Client: My target is a UspA domain-containing protein: MRHVLLATTGSDDCRRAEEFAVSYCAREAMPLRIIHAVDSSLEHYGQVDTLATEGDRHRFIGHARHQESHDATERLQRVMAHARALNVDYELYIEWDAPLYCIVKQARRDGSELLVIGGKRKRFNPFSLSRSLMRKAPCAVKQIHE

My starting design is this 64-residue minibinder: MKKFIFVRGPRKKDYLILRARVSDDDGDGDDVEVVITIKDADINNDEISKLEKILFDLLEKYIQ

Here is the predicted structure of the unmutated complex.
Amino acid sequence: MRHVLLATTGSDDCRRAEEFAVSYCAREAMPLRIIHAVDSSLEHYGQVDTLATEGDRHRFIGHARHQESHDATERLQRVMAHARALNVDYELYIEWDAPLYCIVKQARRDGSELLVIGGKRKRFNPFSLSRSLMRKAPCAVKQIHE
Amino acid sequence: MKKFIFVRGPRKKDYLILRARVSDDDGDGDDVEVVITIKDADINNDEISKLEKILFDLLEKYIQ
């Protein structure tokens, strides 16, 4: 079945992209798939190497991943509530891996019709997630800036 | 790595199905799945949102 894939963090930077994706699905009678990738690598957490032991580092990362995931599900309620209000069928995917990898794999595996992404314009980051997605995604990409 | 999948099916006149699952991305890990079939058309969107949060909280410990 044709569907729209929305990559979002649920943050305010993604609000317009979320609104666009839900409204598009309602208009086109298409289901929405929502993906949120939680990057749990040690590089993402920056200050982990100041911890005293390896056990302390793993426990810290575990707590941070769970807290961020819990906070993200609260933020993602907004887009899911909007989909419910417009009677758009949806699926939510939360994955714990690199965002570029997760999003491209999902779009390719499921044959996504359109990938919607948000975010602020980043003029000094040629390796941004959005630029990488535009290059690597197997489908059309629609970026909605705030 | 584990992933959490929440699926909300189309709202029918008489029922709604909510499905939440934690699975291993490689397919060899244990899956934990909860399916809720709601046969009362009176459940509203706020109540559905609370159930979605409860399902995430319930399954969160299996994400480790």

How does it sit?

Consultant: Every structure and outcome here is a prediction, with no binding measurement behind it. The binder's first strand pairs with a target strand, its Phe4, Phe6 and Arg8 making backbone hydrogen bonds to target Ile94, Leu92 and Tyr90. Its helix lies along a target helix, where Phe56 rests on target Ser69 and Thr73, while Glu52 and Lys53 form salt bridges with target Arg84 and Glu74. This is our working design until a round of binder swaps improves on it.

Client: How would binding shift with Asp57→Ser?

Consultant: It would probably not shift, so Asp57 stays. Serine gives up the hydrogen bond to target His70, which suggests that bond contributes little.

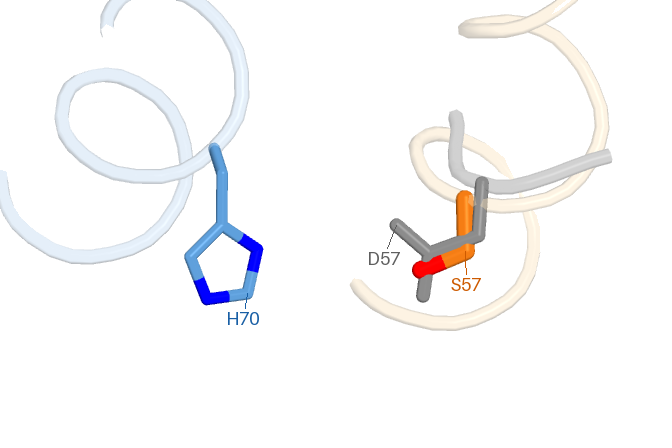
Asp57→Ser beside target His70, with the old side chain gray, the new one orange and target residues blue. The close-ups each come from a single predicted structure, whose polar contacts are dashed; the text counts only contacts that most of the models share.

Client: Do Phe4→Leu and Ile63→Gly do anything to binding?

Consultant: Yes, they are predicted to weaken it. Both original side chains lean on target Trp96, and the variant cannot be placed reliably. Less hydrophobic cover for that ring may be responsible.

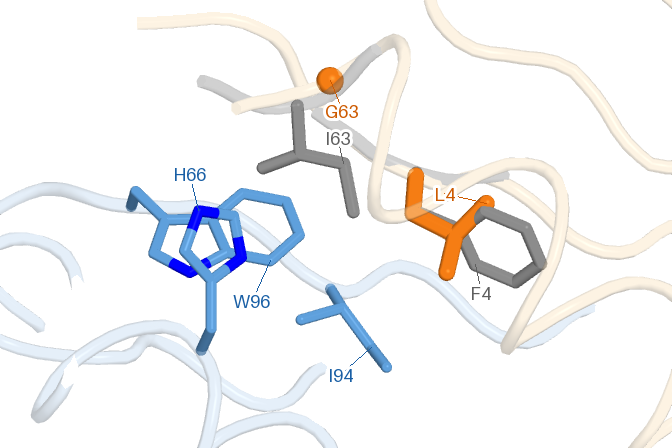
Phe4→Leu and Ile63→Gly laid onto the earlier pose, near target His66, Ile94 and Trp96.

Client: Does Ser49→Arg with Phe56→Arg gain or lose affinity?

Consultant: It loses predicted affinity and has no dependable pose. Ser49 hydrogen-bonds to target Gln77, and Phe56 covers target Ser69 and Thr73. Long, charged arginines may fit poorly between the helices.

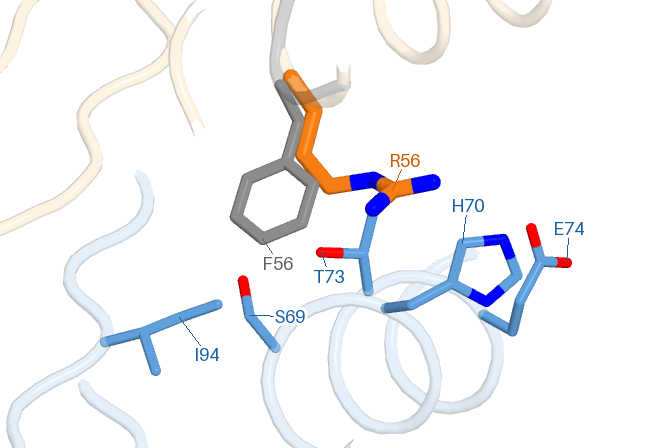
Phe56→Arg near target Ser69, Thr73 and Ile94.

Client: Would I regret ordering Lys3→Glu, Arg8→Glu, Lys53→Asn and Glu60→Pro together?

Consultant: Probably; predicted binding gets worse, and the placement becomes uncertain. Asparagine cannot keep Lys53's salt bridge to target Glu74, and proline may distort the helix near target His66, but no single swap can be blamed.

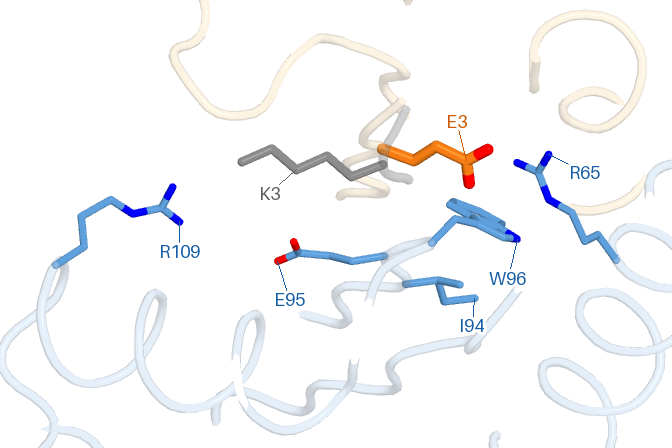
Lys3→Glu laid onto the earlier pose, near target Glu95 and Arg109.

Client: Do Glu52→Arg and Phe56→Gln make a better or worse binder?

Consultant: A far worse one, by prediction, with no trustworthy pose. Arginine puts a positive charge where Glu52 pairs with target Arg84, and glutamine replaces a hydrophobic ring with a polar group. Either could hurt.

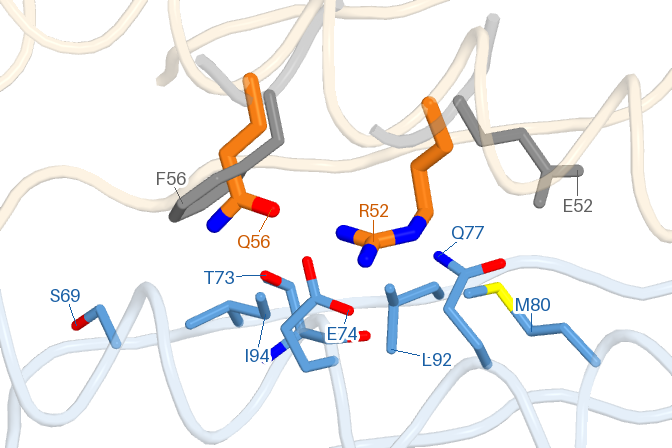
Glu52→Arg and Phe56→Gln laid onto the earlier pose, near target Thr73, Gln77 and Met80.

Client: Do Ser49→Ile and Glu60→Asp reduce the binder's hold?

Consultant: Yes, the modelled hold is reduced. Isoleucine cannot make serine's hydrogen bond to target Gln77, and aspartate has less reach toward target His66. With the pose unresolved, these are only possible causes.

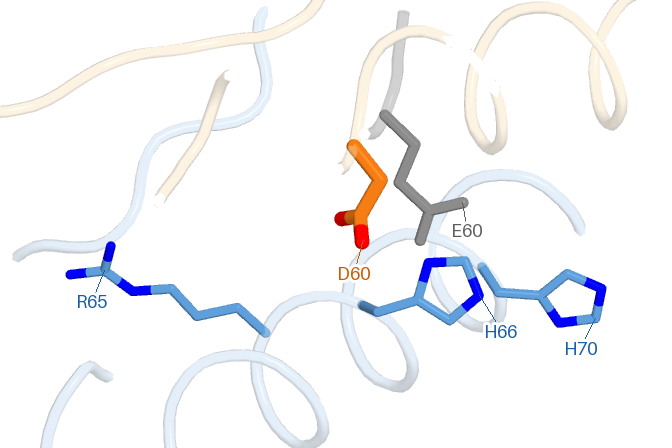
Glu60→Asp near target Arg65, His66 and His70.

Client: How would binding shift with Phe6→Glu and Gly9→Asn?

Consultant: It would likely weaken, so the starting design stands. No clear pose emerges. Phe6 lies against target Tyr90, and glutamate trades that aromatic contact for a charge that nearby target Glu91 may repel.

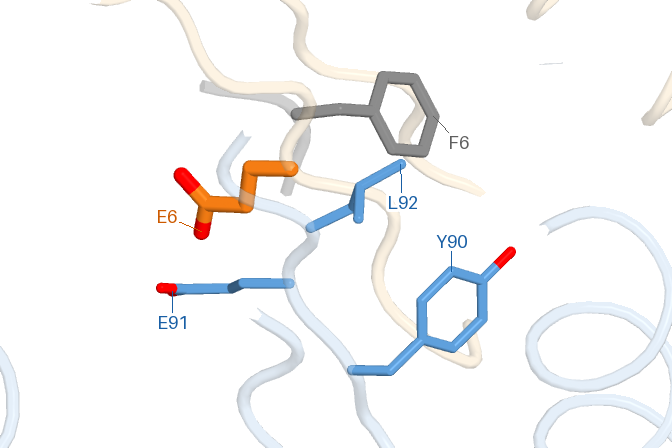
Phe6→Glu near target Tyr90, Glu91 and Leu92.

Client: Do Val7→Leu and Arg11→Lys affect binding at all?

Consultant: Yes, they are predicted to strengthen it, and both enter the working design. Val7 rests on target Glu91, whereas leucine only grazes it and Tyr90, and neither residue at 11 has a steady partner. Binder Ser49 gains a hydrogen bond to target Arg84, but the contacts hardly explain the improvement.

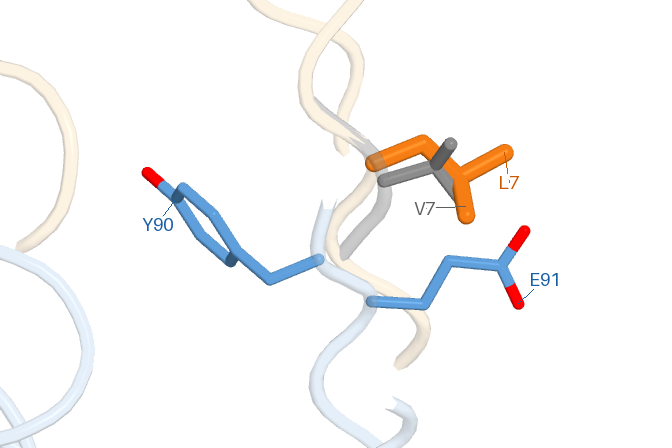
Val7→Leu beside target Tyr90 and Glu91.

Client: Does Phe56→Leu gain or lose affinity?

Consultant: It gains a great deal of predicted affinity and is kept. The ring touches target Ser69, Thr73 and Ile94, while leucine meets Thr73 and Leu92. Binder Asn45 also engages target Ala81 and Arg84. A smaller side chain that is still hydrophobic may let the helices settle together better.

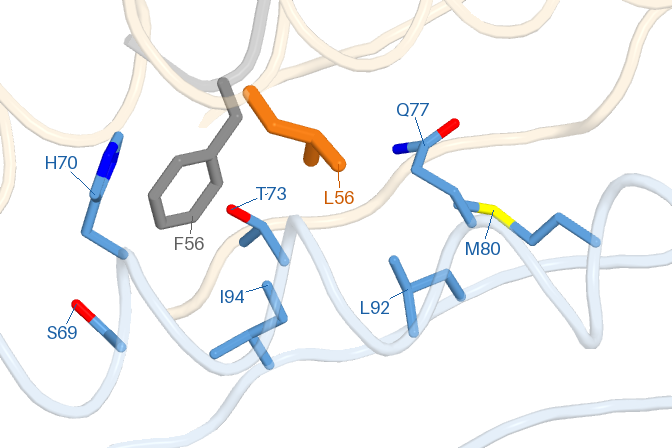
Phe56→Leu among target Ser69, Thr73, Leu92 and Ile94.

Client: Would I regret ordering Phe4→Met with Ser49→Asn?

Consultant: Probably; computed binding gets far worse. Both positions keep their target partners, Tyr93 and Glu95 for 4 and Arg84 for 49, but binder Asn45 loses target Ala81 and Arg84, which may be the cost. Phe4's partners differ from the start because the working design's strand now pairs with the target one residue out of its original register.

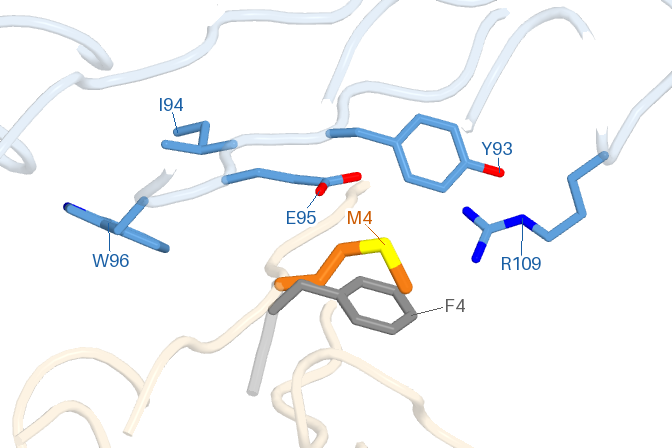
Phe4→Met near target Tyr93, Glu95 and Arg109.

Client: Do Ile5→Gly and Lys53→Gln make a better or worse binder?

Consultant: A much worse one is predicted, without a credible pose. Ile5 pairs with the backbone of target Ile94 and covers Trp96. Glycine removes that cover and may loosen the strand, while glutamine forfeits the salt bridge to target Glu74.

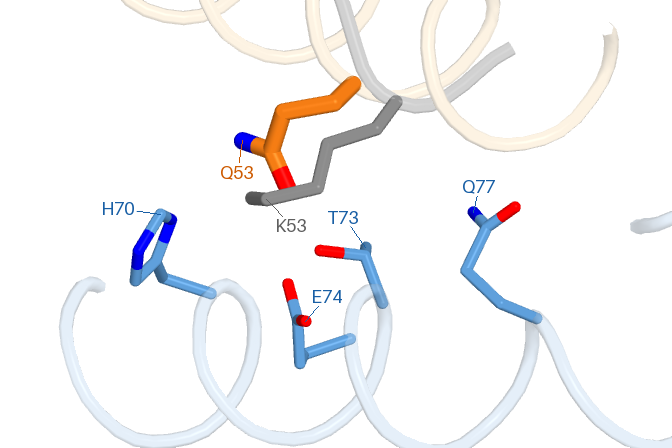
Lys53→Gln laid onto the earlier pose, near target Thr73 and Glu74.

Client: Do Arg8→Ala and Ile63→Glu reduce the hold?

Consultant: Yes, the predicted hold drops sharply. Position 8 trades its salt bridge to target Glu91 for contact with Tyr90, and position 63 leaves target Trp96 for His66. The binder shifts, and its Ile5 comes off Trp96 too, suggesting that the lost contacts help anchor it.

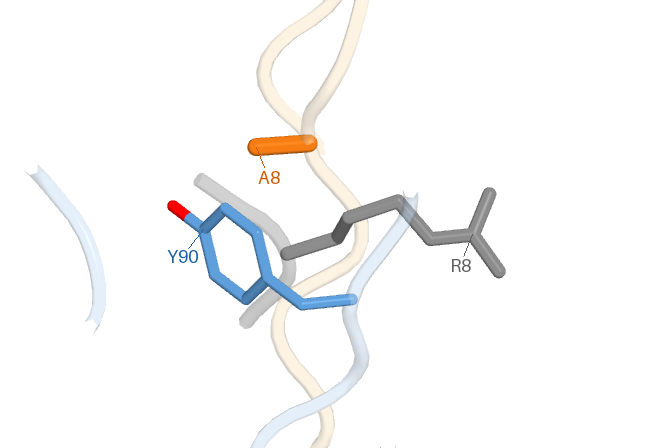
Arg8→Ala beside target Tyr90, with the old binder laid onto the new pose.

Client: How would binding shift with Met1→Ser and Lys11→Arg?

Consultant: It would probably strengthen, and both carry forward. Lysine merely rests against target Asp89, while the restored arginine adds a salt bridge there and a hydrogen bond to the backbone of target Tyr90. Its broad charged tip suits that double role. Position 1 has no steady contact either way, though its effect cannot be separated.

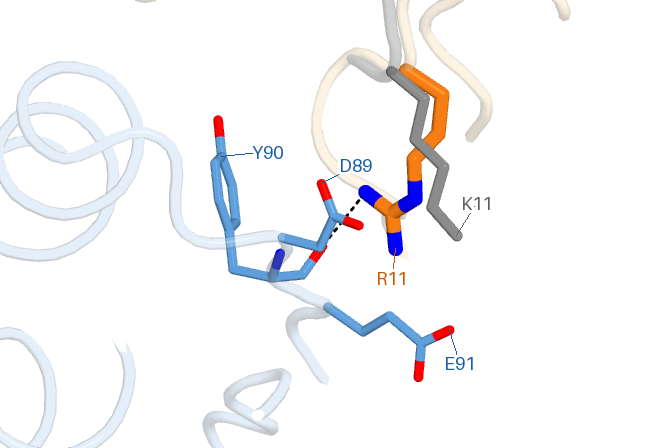
Lys11→Arg beside target Asp89, Tyr90 and Glu91.

Client: Does Phe6→Tyr do anything to binding?

Consultant: Not really; it is predicted to be neutral, so Phe6 stays. Both rings lie on target Glu91 and Tyr93. The hydroxyl adds a hydrogen bond to Glu91, but binder Arg8 loses contact with that residue, perhaps cancelling the benefit.

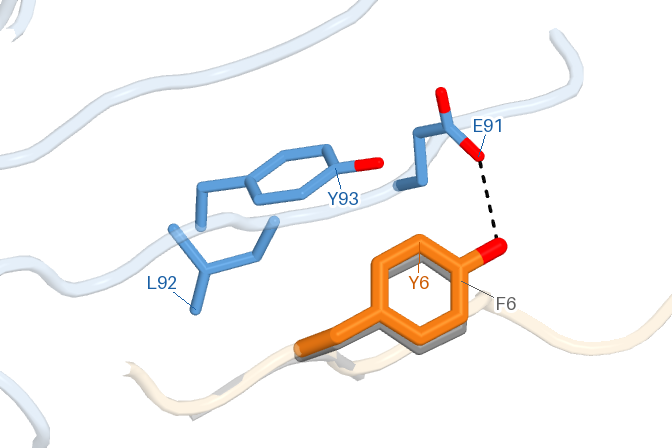
Phe6→Tyr beside target Glu91, Leu92 and Tyr93.

Client: Does combining Lys2→His, Phe4→Tyr, Phe6→Met and Glu60→Ile gain or lose affinity?

Consultant: It gains predicted affinity, and all four are kept. His2 replaces a salt bridge to target Asp97 with a hydrogen bond, Tyr4 adds a hydrogen bond to target Arg109, and Met6 keeps the ring's partners. Ile60 gives up polar bonds to target His66 and Ser69 to lie against Ser69 and Trp96, whose ring suits a hydrophobic neighbour. The credit belongs to the group.

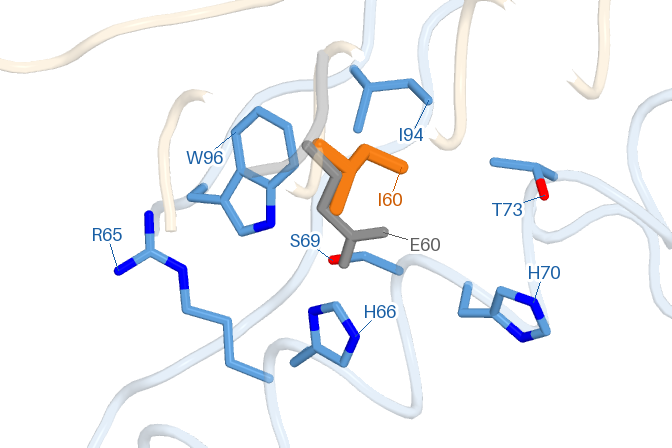
Glu60→Ile near target His66, Ser69 and Trp96.

Client: Is Gly9→Tyr something I'd regret ordering?

Consultant: Probably; modelled binding gets far worse. Tyrosine reaches target Arg84 and Tyr90, but glycine's backbone hydrogen bond with Tyr90 disappears, and binder Pro10 leaves Arg84. In this setting, the ring seems to fit only at the expense of strand pairing.

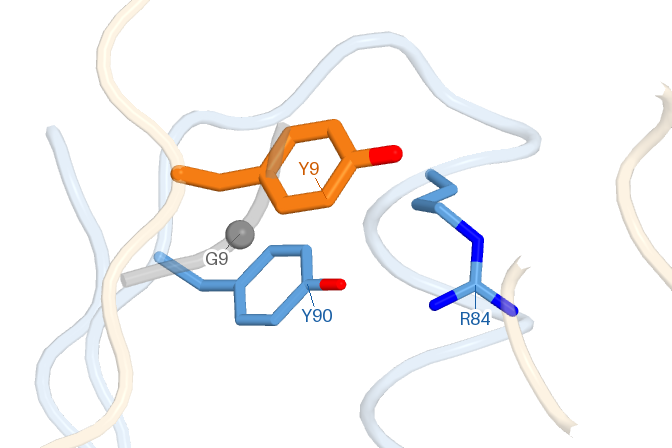
Gly9→Tyr beside target Arg84 and Tyr90.

Client: Do Pro10→Lys and Ile60→Leu make a better or worse binder?

Consultant: A better one, by prediction, and both join the working design. Position 10 moves from target Arg84 and Tyr90 to Asp89, while Leu60 keeps target Ser69 and Trp96. Binder Leu7 reaches target Met80, and Arg11 bonds to target Asn87. Removing proline may free the strand, and leucine generally suits helices better than isoleucine.

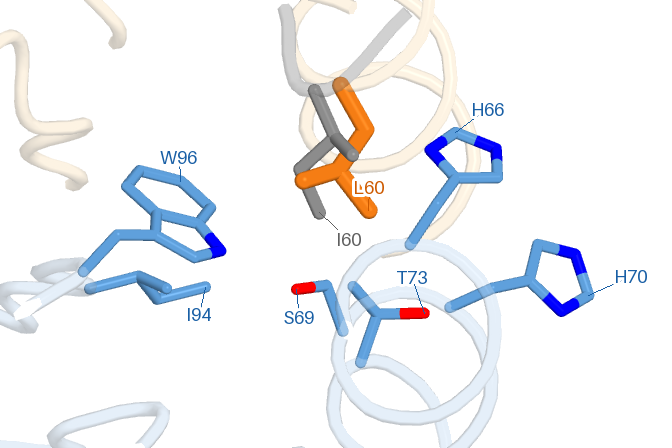
Ile60→Leu near target Ser69 and Trp96.

Client: Do Met6→Tyr and Gly9→Tyr reduce the hold?

Consultant: No, the expected hold is about the same, and neither is adopted. Tyr6 hydrogen-bonds to target Glu91 as binder Arg8 loses its salt bridge there. Tyr9 again meets target Arg84 and Tyr90, but now keeps the backbone bond, perhaps because the neighbouring proline is gone.

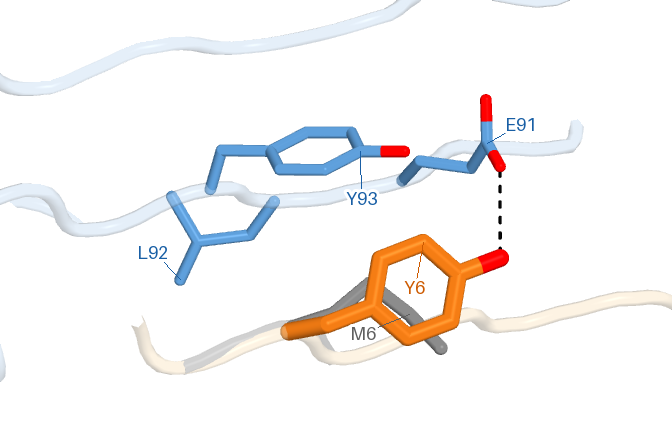
Met6→Tyr beside target Glu91, Leu92 and Tyr93.

Client: Which design comes out best overall?

Consultant: The working design completed by Pro10→Lys and Ile60→Leu, predicted to bind far better than the start: SHKYIMLRGKRKKDYLILRARVSDDDGDGDDVEVVITIKDADINNDEISKLEKILLDLLLKYIQ

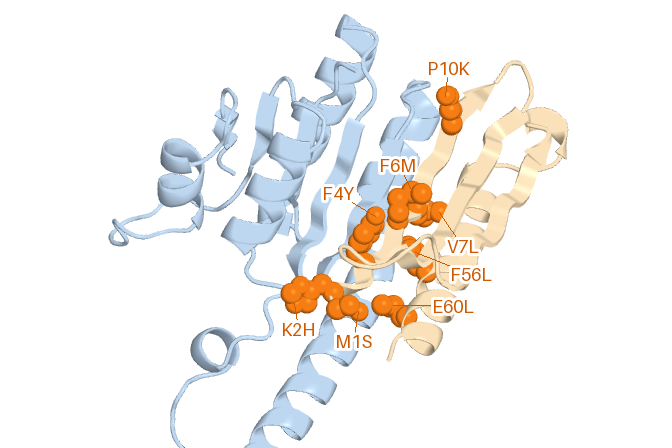
The final complex, with the target pale blue, the binder pale orange and side chains that differ from the start as orange spheres.

Client: What does this target want from a binder?

Consultant: The predictions favor an intact paired strand, with binder Ile5, Leu7 and Gly9 bonded to the backbone of target Ile94, Leu92 and Tyr90. Along it they favor an aromatic side chain at 4, a hydrophobic one at 6, and arginines at 8 and 11 near the target's acidic Glu91 and Asp89.

On the binder's helix, the clearest preference is leucine over phenylalanine at 56, against target Thr73. Aliphatic side chains at 60 and 63 join Ile5 around target Trp96, while polar Asn45 and Ser49 and acidic Glu52 surround target Arg84.

The predictions disfavor uncovering target Trp96, polar or charged residues at binder position 56, reversing the charge at 52, and bulk at 9 where it breaks the strand pairing. Most of these lessons come from combined swaps, so they are less certain than the preference for Leu56.